Nanobody design against a Cohnella DUF306 domain-containing protein

A tryptophan in a target loop was the most distinctive residue of this site, which also took in several strands and their neighbouring loops. The target was a DUF306 domain-containing protein from Cohnella, possibly a single domain of it, and the binder was a 119-residue nanobody. All structures and outcomes here came from computation, and no affinity was measured.

Target sequence: MWISWLLLLSSLLNGGPAPSSAAPAAVVHPQPVVPRWELDGVALGDDEWKVAAAWGRPGAIGEDEWHRECAIWSYDDGRNVGLCEGAVSFVQVTANAGRANLNGRELLLEDADLRQALGQPEFEAEDGWGVLNGDEAIKVFVDDRGELVSLDLFGAEC

Starting nanobody: QVQLQESGGGLVQSGGSLRLSCAASRNSVMFLIMGWYRQAPGNQRELVASIRFLGHTNYVDSVKGRFTISRDIAENTVYLQMNSLNPEDTAVYYCKGRTGVGTGADDYWGKGTQVTVSS

The predicted pose of the binder on its target:
């Protein structure tokens, strides 16, 4: 998304003659294609300490029946996080949280605001839509009336 | 209610190939993981292959190298290409999908399609 802004830099110099006897001048490498998403201070792959620092102690800890040895930490304010082998595998913020922070930007948990913030959907169905960011995705769940249910961050590791 | 619909099953000789397809009856849900299970007579239903939303795949050892799972996200459809079939692959093949993460996830099953491999 903001990568388009960073592509103003015009120069990527491919090698000089074989072999270059001078170290090439340091070129500005293209910015990483996409920064990792951080939802309410938690990103995929974060450890338990990072989650506890961001959200505090969970109200409940359960097992993820779908994935071996994964835990689900649930919070009374509508946040949930999956942890597999001590690393965050998904982050979920349900509509009753009212707001979420995505990479420093505060978002209202309403479909119209999320569509404006996340841009053109890359996939869409009646139960939701979403966008991709490298090996991770955000799915926005909506109910039959189009009202937000949750904002889910997940990746290929789960 | 959305339903998963399998197709592509049938009778095939040993060494042959089949391609199974599984599609939602309509585009009312989006699956984050889809997969194929099979059940031979007298056995429990077992996972054969799965594919996650971003393309990571898993296979049971007995089908690795012979079966390939793939997915068309836009069509909400998953495929199972089955090559080098043998009689032990004879089973009813079921499609399964899960729509979400955490406590809100729903599982959907297809009705199954018969695959019979004659020797």
């Amino acid at each position: 998304m903001w990568i388009s802004w960073l592509l103003l830099l015009s120069s990527l110099l491919n090698g000089g003659p074989a072999p270059s006897s001078a170290a090439p001048a340091a070129v500005v490498h293209p910015q990483p294609v996409v920064p990792r998403w951080e939802l309410d201070g938690v990103a995929l792959g974060d450890d338990e300490w990072k989650v506890a620092a961001a959200w505090g102690r969970p109200g409940a800890i359960g097992e993820d029946e779908w994935h071996r040895e994964c835990a689900i930490w649930s919070y009374d304010d509508g946040r949930n996080v999956g942890l597999c082998e001590g690393a965050v595998s998904f982050v979920q913020v349900t509509a009753n949280a009212g707001r979420a922070n995505l990479n420093g930007r505060e978002l209202l948990l309403e479909d119209a605001d999320l569509r404006q913030a996340l841009g053109q959907p890359e996939f869409e169905a009646e139960d939701g839509w979403g966008v991709l960011n490298g090996d991770e995705a955000i799915k926005v769940f909506v109910d039959d009336r189009g009202e937000l249910v949750s904002l889910d961050l997940f990746g290929a590791e789960c | 209610q959305v339903q998963l619909q399998e197709s592509g099953g049938g009778l095939v000789q040993s060494g042959g190939s089949l391609r199974l397809s599984c599609a939602a009856s309509r585009n009312s849900v989006m699956f984050l993981i889809m997969g194929w299970y099979r059940q031979a007579p007298g056995n429990q239903r077992e996972l054969v292959a799965s594919i996650r939303f971003l393309g990571h795949t898993n296979y049971v050892d007995s089908v690795k190298g012979r079966f390939t799972i793939s997915r068309d996200i836009a069509e909400n459809t998953v495929y199972l290409q089955m090559n080098s079939l043998n009689p032990e692959d004879t089973a009813v093949y079921y499609c399964k999908g899960r729509t979400g993460v955490g406590t809100g996830a729903d599982d959907y099953w297809g009705k199954g399609t018969q695959v019979t491999v004659s020797s």

Numbering runs sequentially along each chain, without an antibody scheme. Mutations are always in the binder, and three-letter names refer to the target unless marked as the binder's. Each round was compared with the parent sequence, the best design up to that point.

Round 1. S28Y replaced a CDR1 serine that only brushed Ala125, Glu126 and Asp127. Predicted binding was essentially unchanged, and the serine stayed. The tyrosine lay against Glu126 and made backbone hydrogen bonds with Glu126 and Asp127, but a ring apparently had little to gain on this acidic loop.

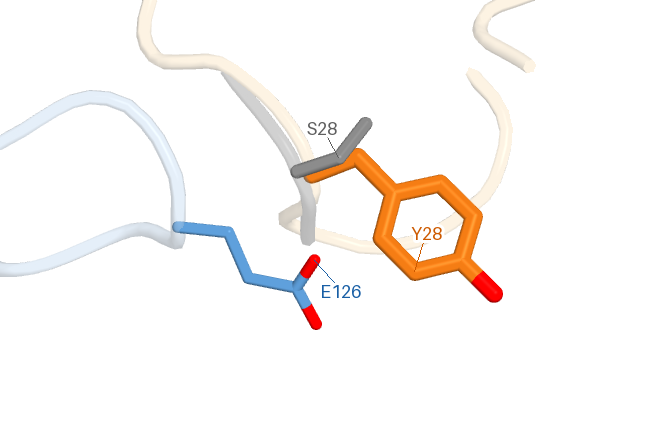
S28Y beside target Glu126, with the old side chain gray, the new one orange and target residues blue. The close-ups each come from a single predicted structure, whose polar contacts are dashed; the discussion ignores those that don't recur across predictions.

Round 2. H56G removed a CDR2 histidine that rested on Ala156. This was predicted to boost binding and was carried forward. The glycine had no steady target contact in this model, so the contacts did not explain the gain; it may have eased crowding or freed the loop's backbone.

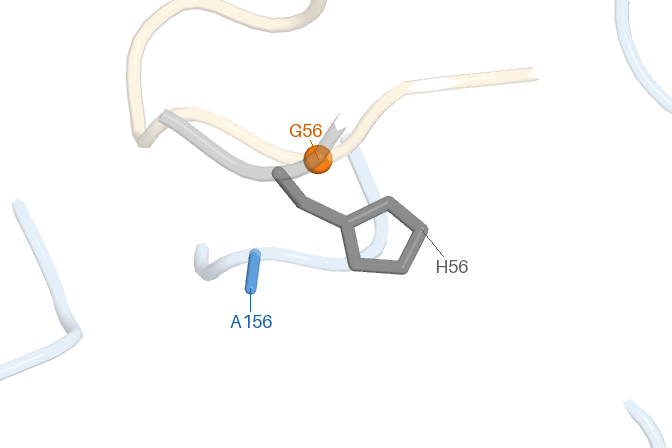
H56G near target Ala156.

Round 3. L32Y exchanged a CDR1 leucine that sat against Phe154. The design scored above the parent sequence and replaced it. The tyrosine kept that contact, the binder's Met30 also reached Phe154, and its Gly56 formed a backbone hydrogen bond with Ala156. An aromatic ring probably fitted this hydrophobic patch better.

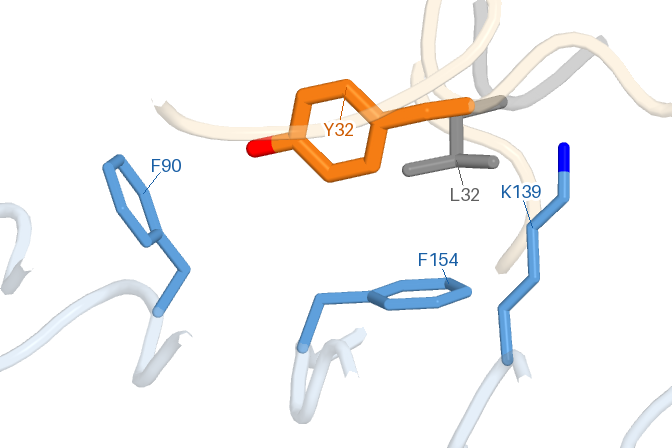
L32Y with target Phe90, Lys139 and Phe154.

Round 4. I33G+N58S+K96P+V101P altered residues that touched Trp66 (33 and 96), hydrogen-bonded to His67 (58), formed a salt bridge with Glu65 (96) and made backbone hydrogen bonds to Gln92 and Asp152 (101). The result was a large predicted loss, and the set was dropped. The pose shifted, positions 33 and 58 left the target, and the prolines kept nonpolar contacts but neither the salt bridge nor the hydrogen bonds. Several anchors probably weakened at once.

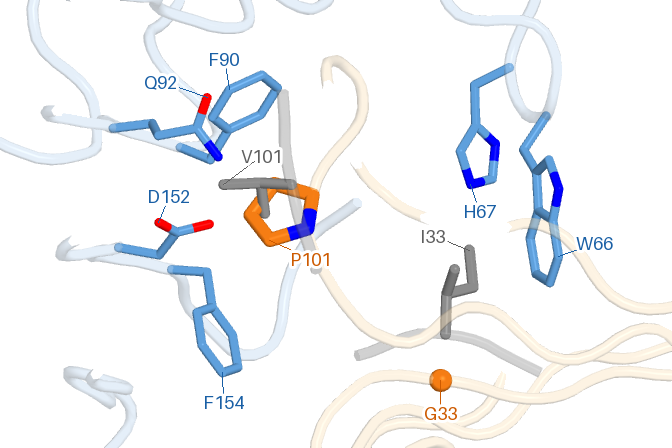
V101P and I33G with target Trp66, His67, Phe90, Gln92, Asp152 and Phe154.

Round 5. V29P+N58Y+G100Q+G102D changed a valine on Asp127, the asparagine bonded to His67, and two CDR3 glycines that grazed the strands. The combination was expected to hurt and was not kept. The new glutamine hydrogen-bonded to Ser150 and the aspartate met Gln92, but position 58 lost its hydrogen bond, as did the binder's backbone at 99, 101 and 103. The added side chains may have displaced CDR3.

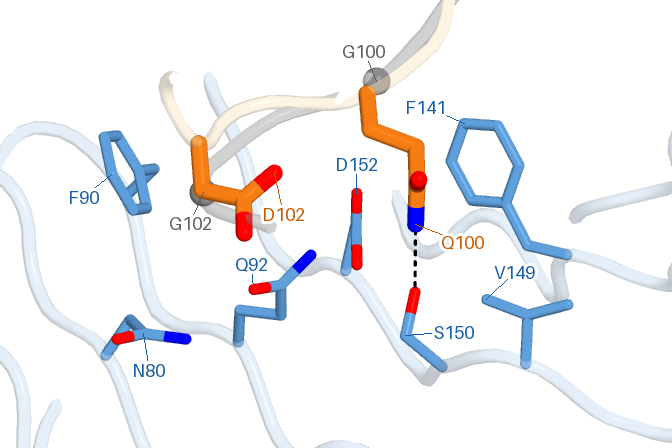
G100Q and G102D with target Gln92, Phe141, Ser150 and Asp152.

Round 6. N27G+S28V+V29A+D107R changed three CDR1 residues along Glu126 and Asp127, plus an aspartate close to the like-charged Glu65. The design scored far below the parent sequence, which stood. The arginine formed a salt bridge with Glu65, but CDR1 rearranged, and the binder's Met30 lost its backbone bond to Asp127. That rearrangement may have outweighed the charge pairing.

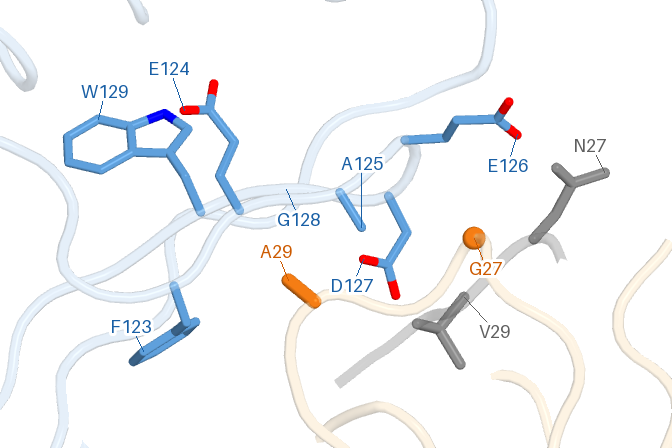
V29A and N27G along target Phe123 to Trp129, with the old binder laid onto the new pose.

Round 7. S28R+G56D+N58R+G104N replaced residues hydrogen-bonded to Glu126, Ala156 and His67, respectively, and a glycine just within reach of Phe141 and Val149. The set was predicted to diminish binding and was discarded. Position 28 gained a salt bridge with Glu126 and position 104 bonded to Ser150 and Asp152. Both CDR2 hydrogen bonds disappeared, however, a plausible cost that could not be assigned to one mutation.

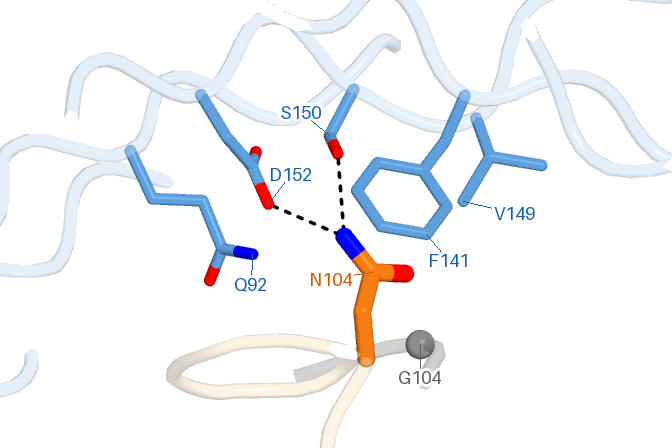
G104N with target Phe141, Ser150 and Asp152.

Round 8. R98F replaced a CDR3 arginine lying against Trp66. It was predicted to be very harmful, so the arginine stayed. The phenylalanine still touched Trp66, while a few CDR1 and CDR2 contacts slipped. Arginine can stack its positive charge on a tryptophan ring and complement nearby acidic residues, which may be why a neutral ring was no substitute.

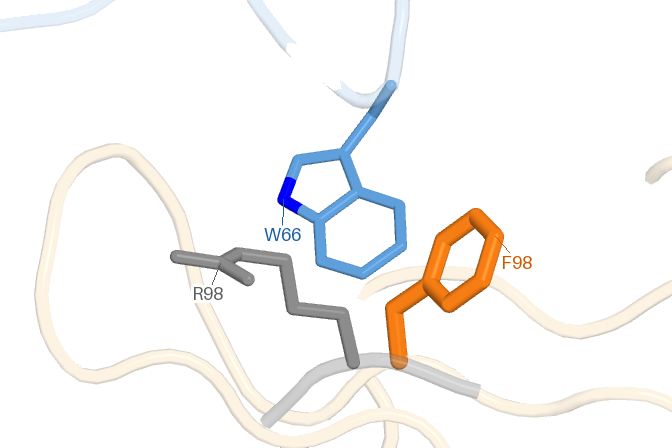
R98F beside target Trp66.

Round 9. I33M+F53W+G104V+D107K altered the isoleucine on Trp66, a phenylalanine on Phe123 and Phe154, the glycine near Val149 and the aspartate near Glu65. A large predicted loss ruled the set out. The methionine left Trp66 and the tryptophan traded Phe154 for Leu132, while the valine met Gln92 and Val149 and the lysine paired with Glu65. Poorer packing on the target's aromatic residues was a possible cause.

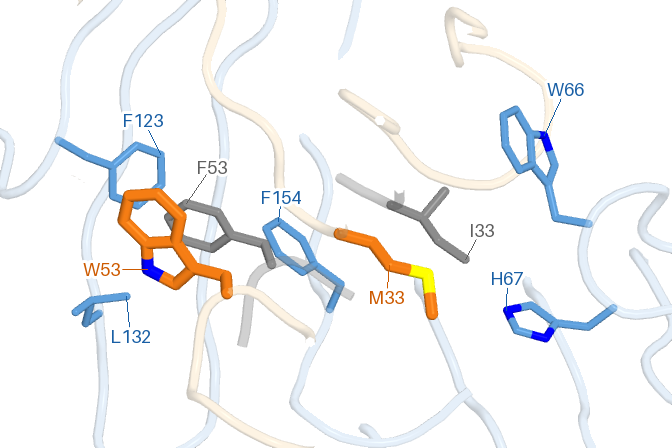
F53W and I33M with target Trp66, His67, Phe123, Leu132 and Phe154.

Round 10. V101P changed the CDR3 valine that touched Phe90, Gln92 and Asp152 and bonded to the last two through its backbone. It scored below the parent sequence and was set aside. The proline still lay on Phe90 and Asp152 but made neither hydrogen bond. Proline lacks a backbone NH, which probably mattered with these neighbours.

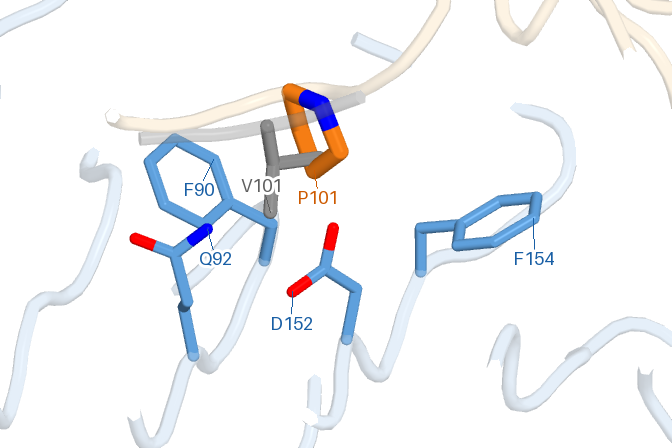
V101P with target Phe90, Gln92, Asp152 and Phe154.

Round 11. M30T+R52G+G100S+V101P replaced a methionine on Phe123, Lys139 and Phe154, an arginine bonded to His67, a glycine skimming Phe141 and Asp152, and the same valine. Together they gave a predicted gain and formed the new parent sequence. The threonine kept Phe123 and the backbone bonds to Asp127 and Lys139, while position 52 nearly left the interface. The serine hydrogen-bonded to Gln92 and Asp152, the proline's backbone bonded to Gln92, and the binder's Tyr37 reached Glu65. The serine may have supplied what proline alone had lost, though its contribution was not isolated.

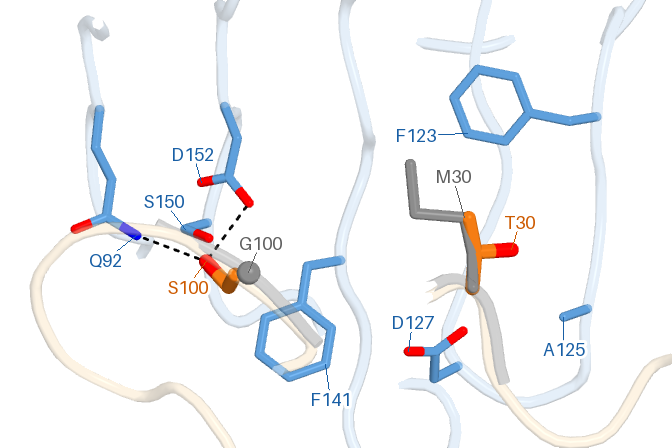
M30T and G100S with target Gln92, Phe123, Asp127, Phe141 and Asp152.

Round 12. L54W enlarged a CDR2 leucine resting on Glu136, Gly155 and Ala156. The mutation was expected to hurt, and the leucine was retained. The tryptophan spread onto Leu132, Asp135 and Ala137, but the binder's Gly56 lost its backbone bond with Ala156. The bulky ring probably pushed the loop out of place.

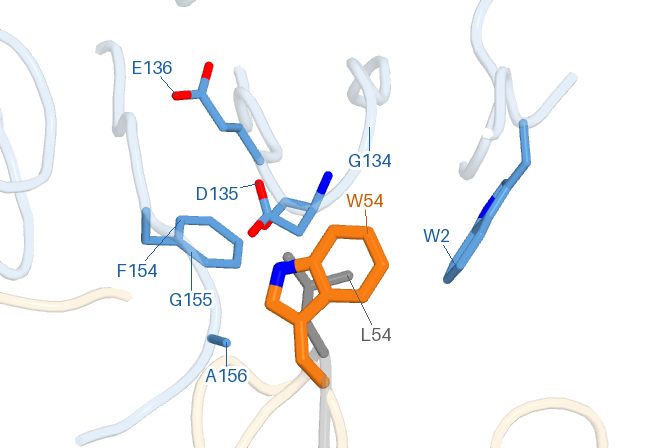
L54W with target Asp135, Glu136, Gly155 and Ala156.

Round 13. G35V added a side chain where a CDR1 glycine had scarcely reached Trp66. This was predicted to diminish binding and was not adopted. The valine touched Trp66, but the binder's Leu47 and Ser50 no longer did, and its Tyr37 lost the bond to Glu65. The glycine had probably left room for the tryptophan to settle.

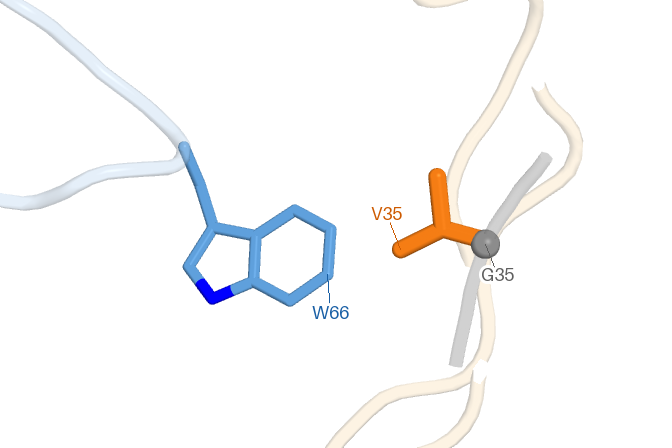
G35V beside target Trp66.

Round 14. T99F replaced a CDR3 threonine that touched Phe141 and bonded through its backbone to Lys139. The design scored below the parent sequence, so the threonine remained. The phenylalanine kept both interactions and reached Asp127, while the binder's Val29 lost that residue and its Asn27 lost a backbone bond with Glu126. The ring seemed to compete with CDR1 for space.

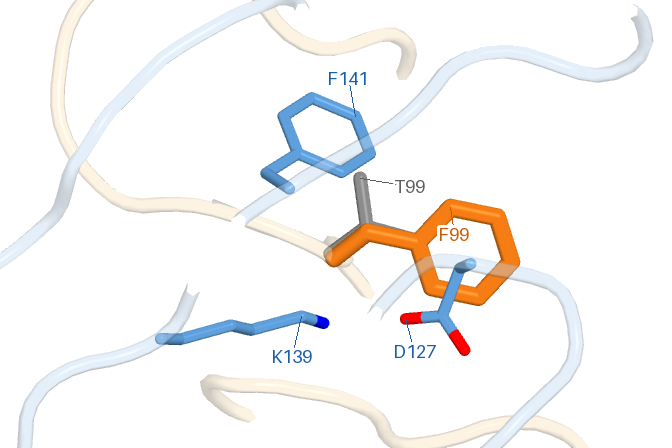
T99F with target Asp127, Lys139 and Phe141.

Round 15. G104S changed the glycine at the fringe of Phe141 and Val149. It was predicted to be harmless but no improvement, and was left out. The new serine's backbone bonded to Gln92 as the binder's Ser100 lost its bond there, perhaps an even exchange.

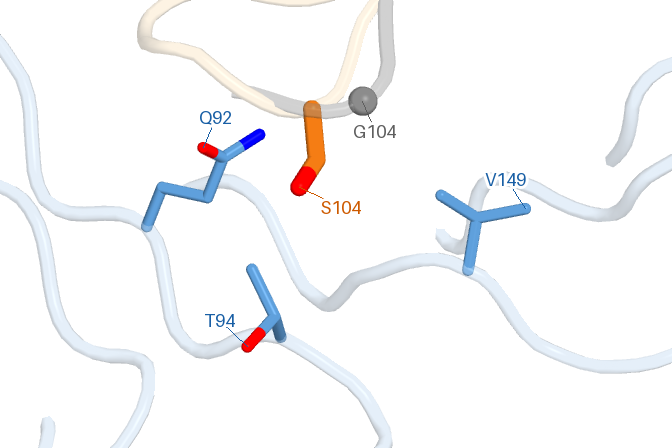
G104S with target Gln92, Thr94 and Val149.

Round 16. Y32L+M34Y+P101Y+T103Y changed the tyrosine on Phe154 and Cys158, a methionine marginally near Trp66, the proline on Phe90 and Asp152, and a threonine bonded to Asn80. The outcome was a predicted loss, and the parent sequence stood. The leucine touched Lys139 and Phe154, and position 34 stayed peripheral. The CDR3 tyrosines found new packing but gave up hydrogen bonds to Gln92 (101) and Asn80 (103). Those losses, along with reversing round 3, could have contributed.

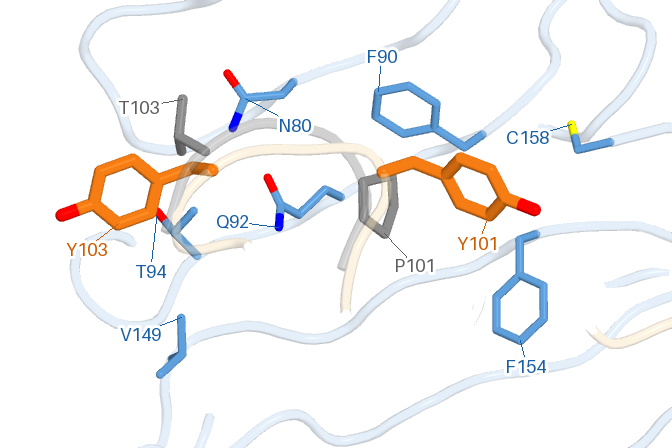
P101Y and T103Y with target Asn80, Phe90, Gln92, Thr94 and Phe154.

The best design came from round 11 and carried M30T+L32Y+R52G+H56G+G100S+V101P. It scored far above the starting nanobody, with a confidently predicted interface.

Final nanobody: QVQLQESGGGLVQSGGSLRLSCAASRNSVTFYIMGWYRQAPGNQRELVASIGFLGGTNYVDSVKGRFTISRDIAENTVYLQMNSLNPEDTAVYYCKGRTSPGTGADDYWGKGTQVTVSS

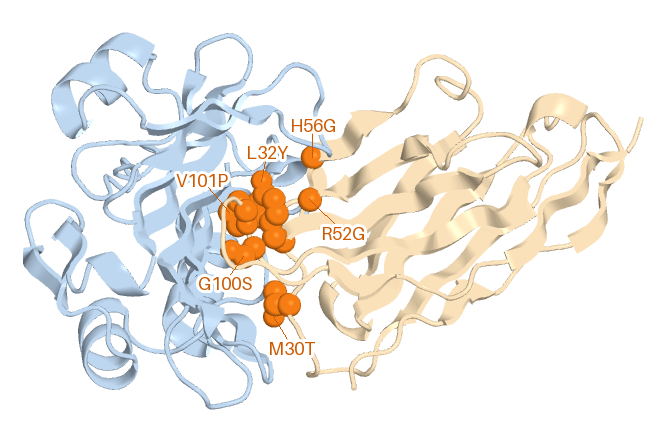
The final complex, with the target pale blue, the binder pale orange and side chains that differ from the start as orange spheres.

The predictions favored a binder that cradled Trp66, using its Ile33, Tyr37, Leu47, Ser50, Lys96 and Arg98, with glycine at 35 leaving room. Over Phe123 and Phe154 they favored tyrosine at binder position 32, alongside phenylalanine at 53. Leucine at 54 and glycine at 56 suited the surface around Ala156. Backbone hydrogen bonds held CDR1 along Glu126 and Asp127, while small polar residues at binder positions 99, 100 and 103 met Lys139, Gln92, Asp152 and Asn80. Proline at 101 was favored only in combination.

The predictions argued against extra bulk at binder positions 35, 54 and 99, and against replacing its Arg98 with phenylalanine. New salt bridges from positions 28 and 107 did not rescue the combinations containing them. Added contacts tended to be unhelpful when they displaced existing hydrogen bonds or packing.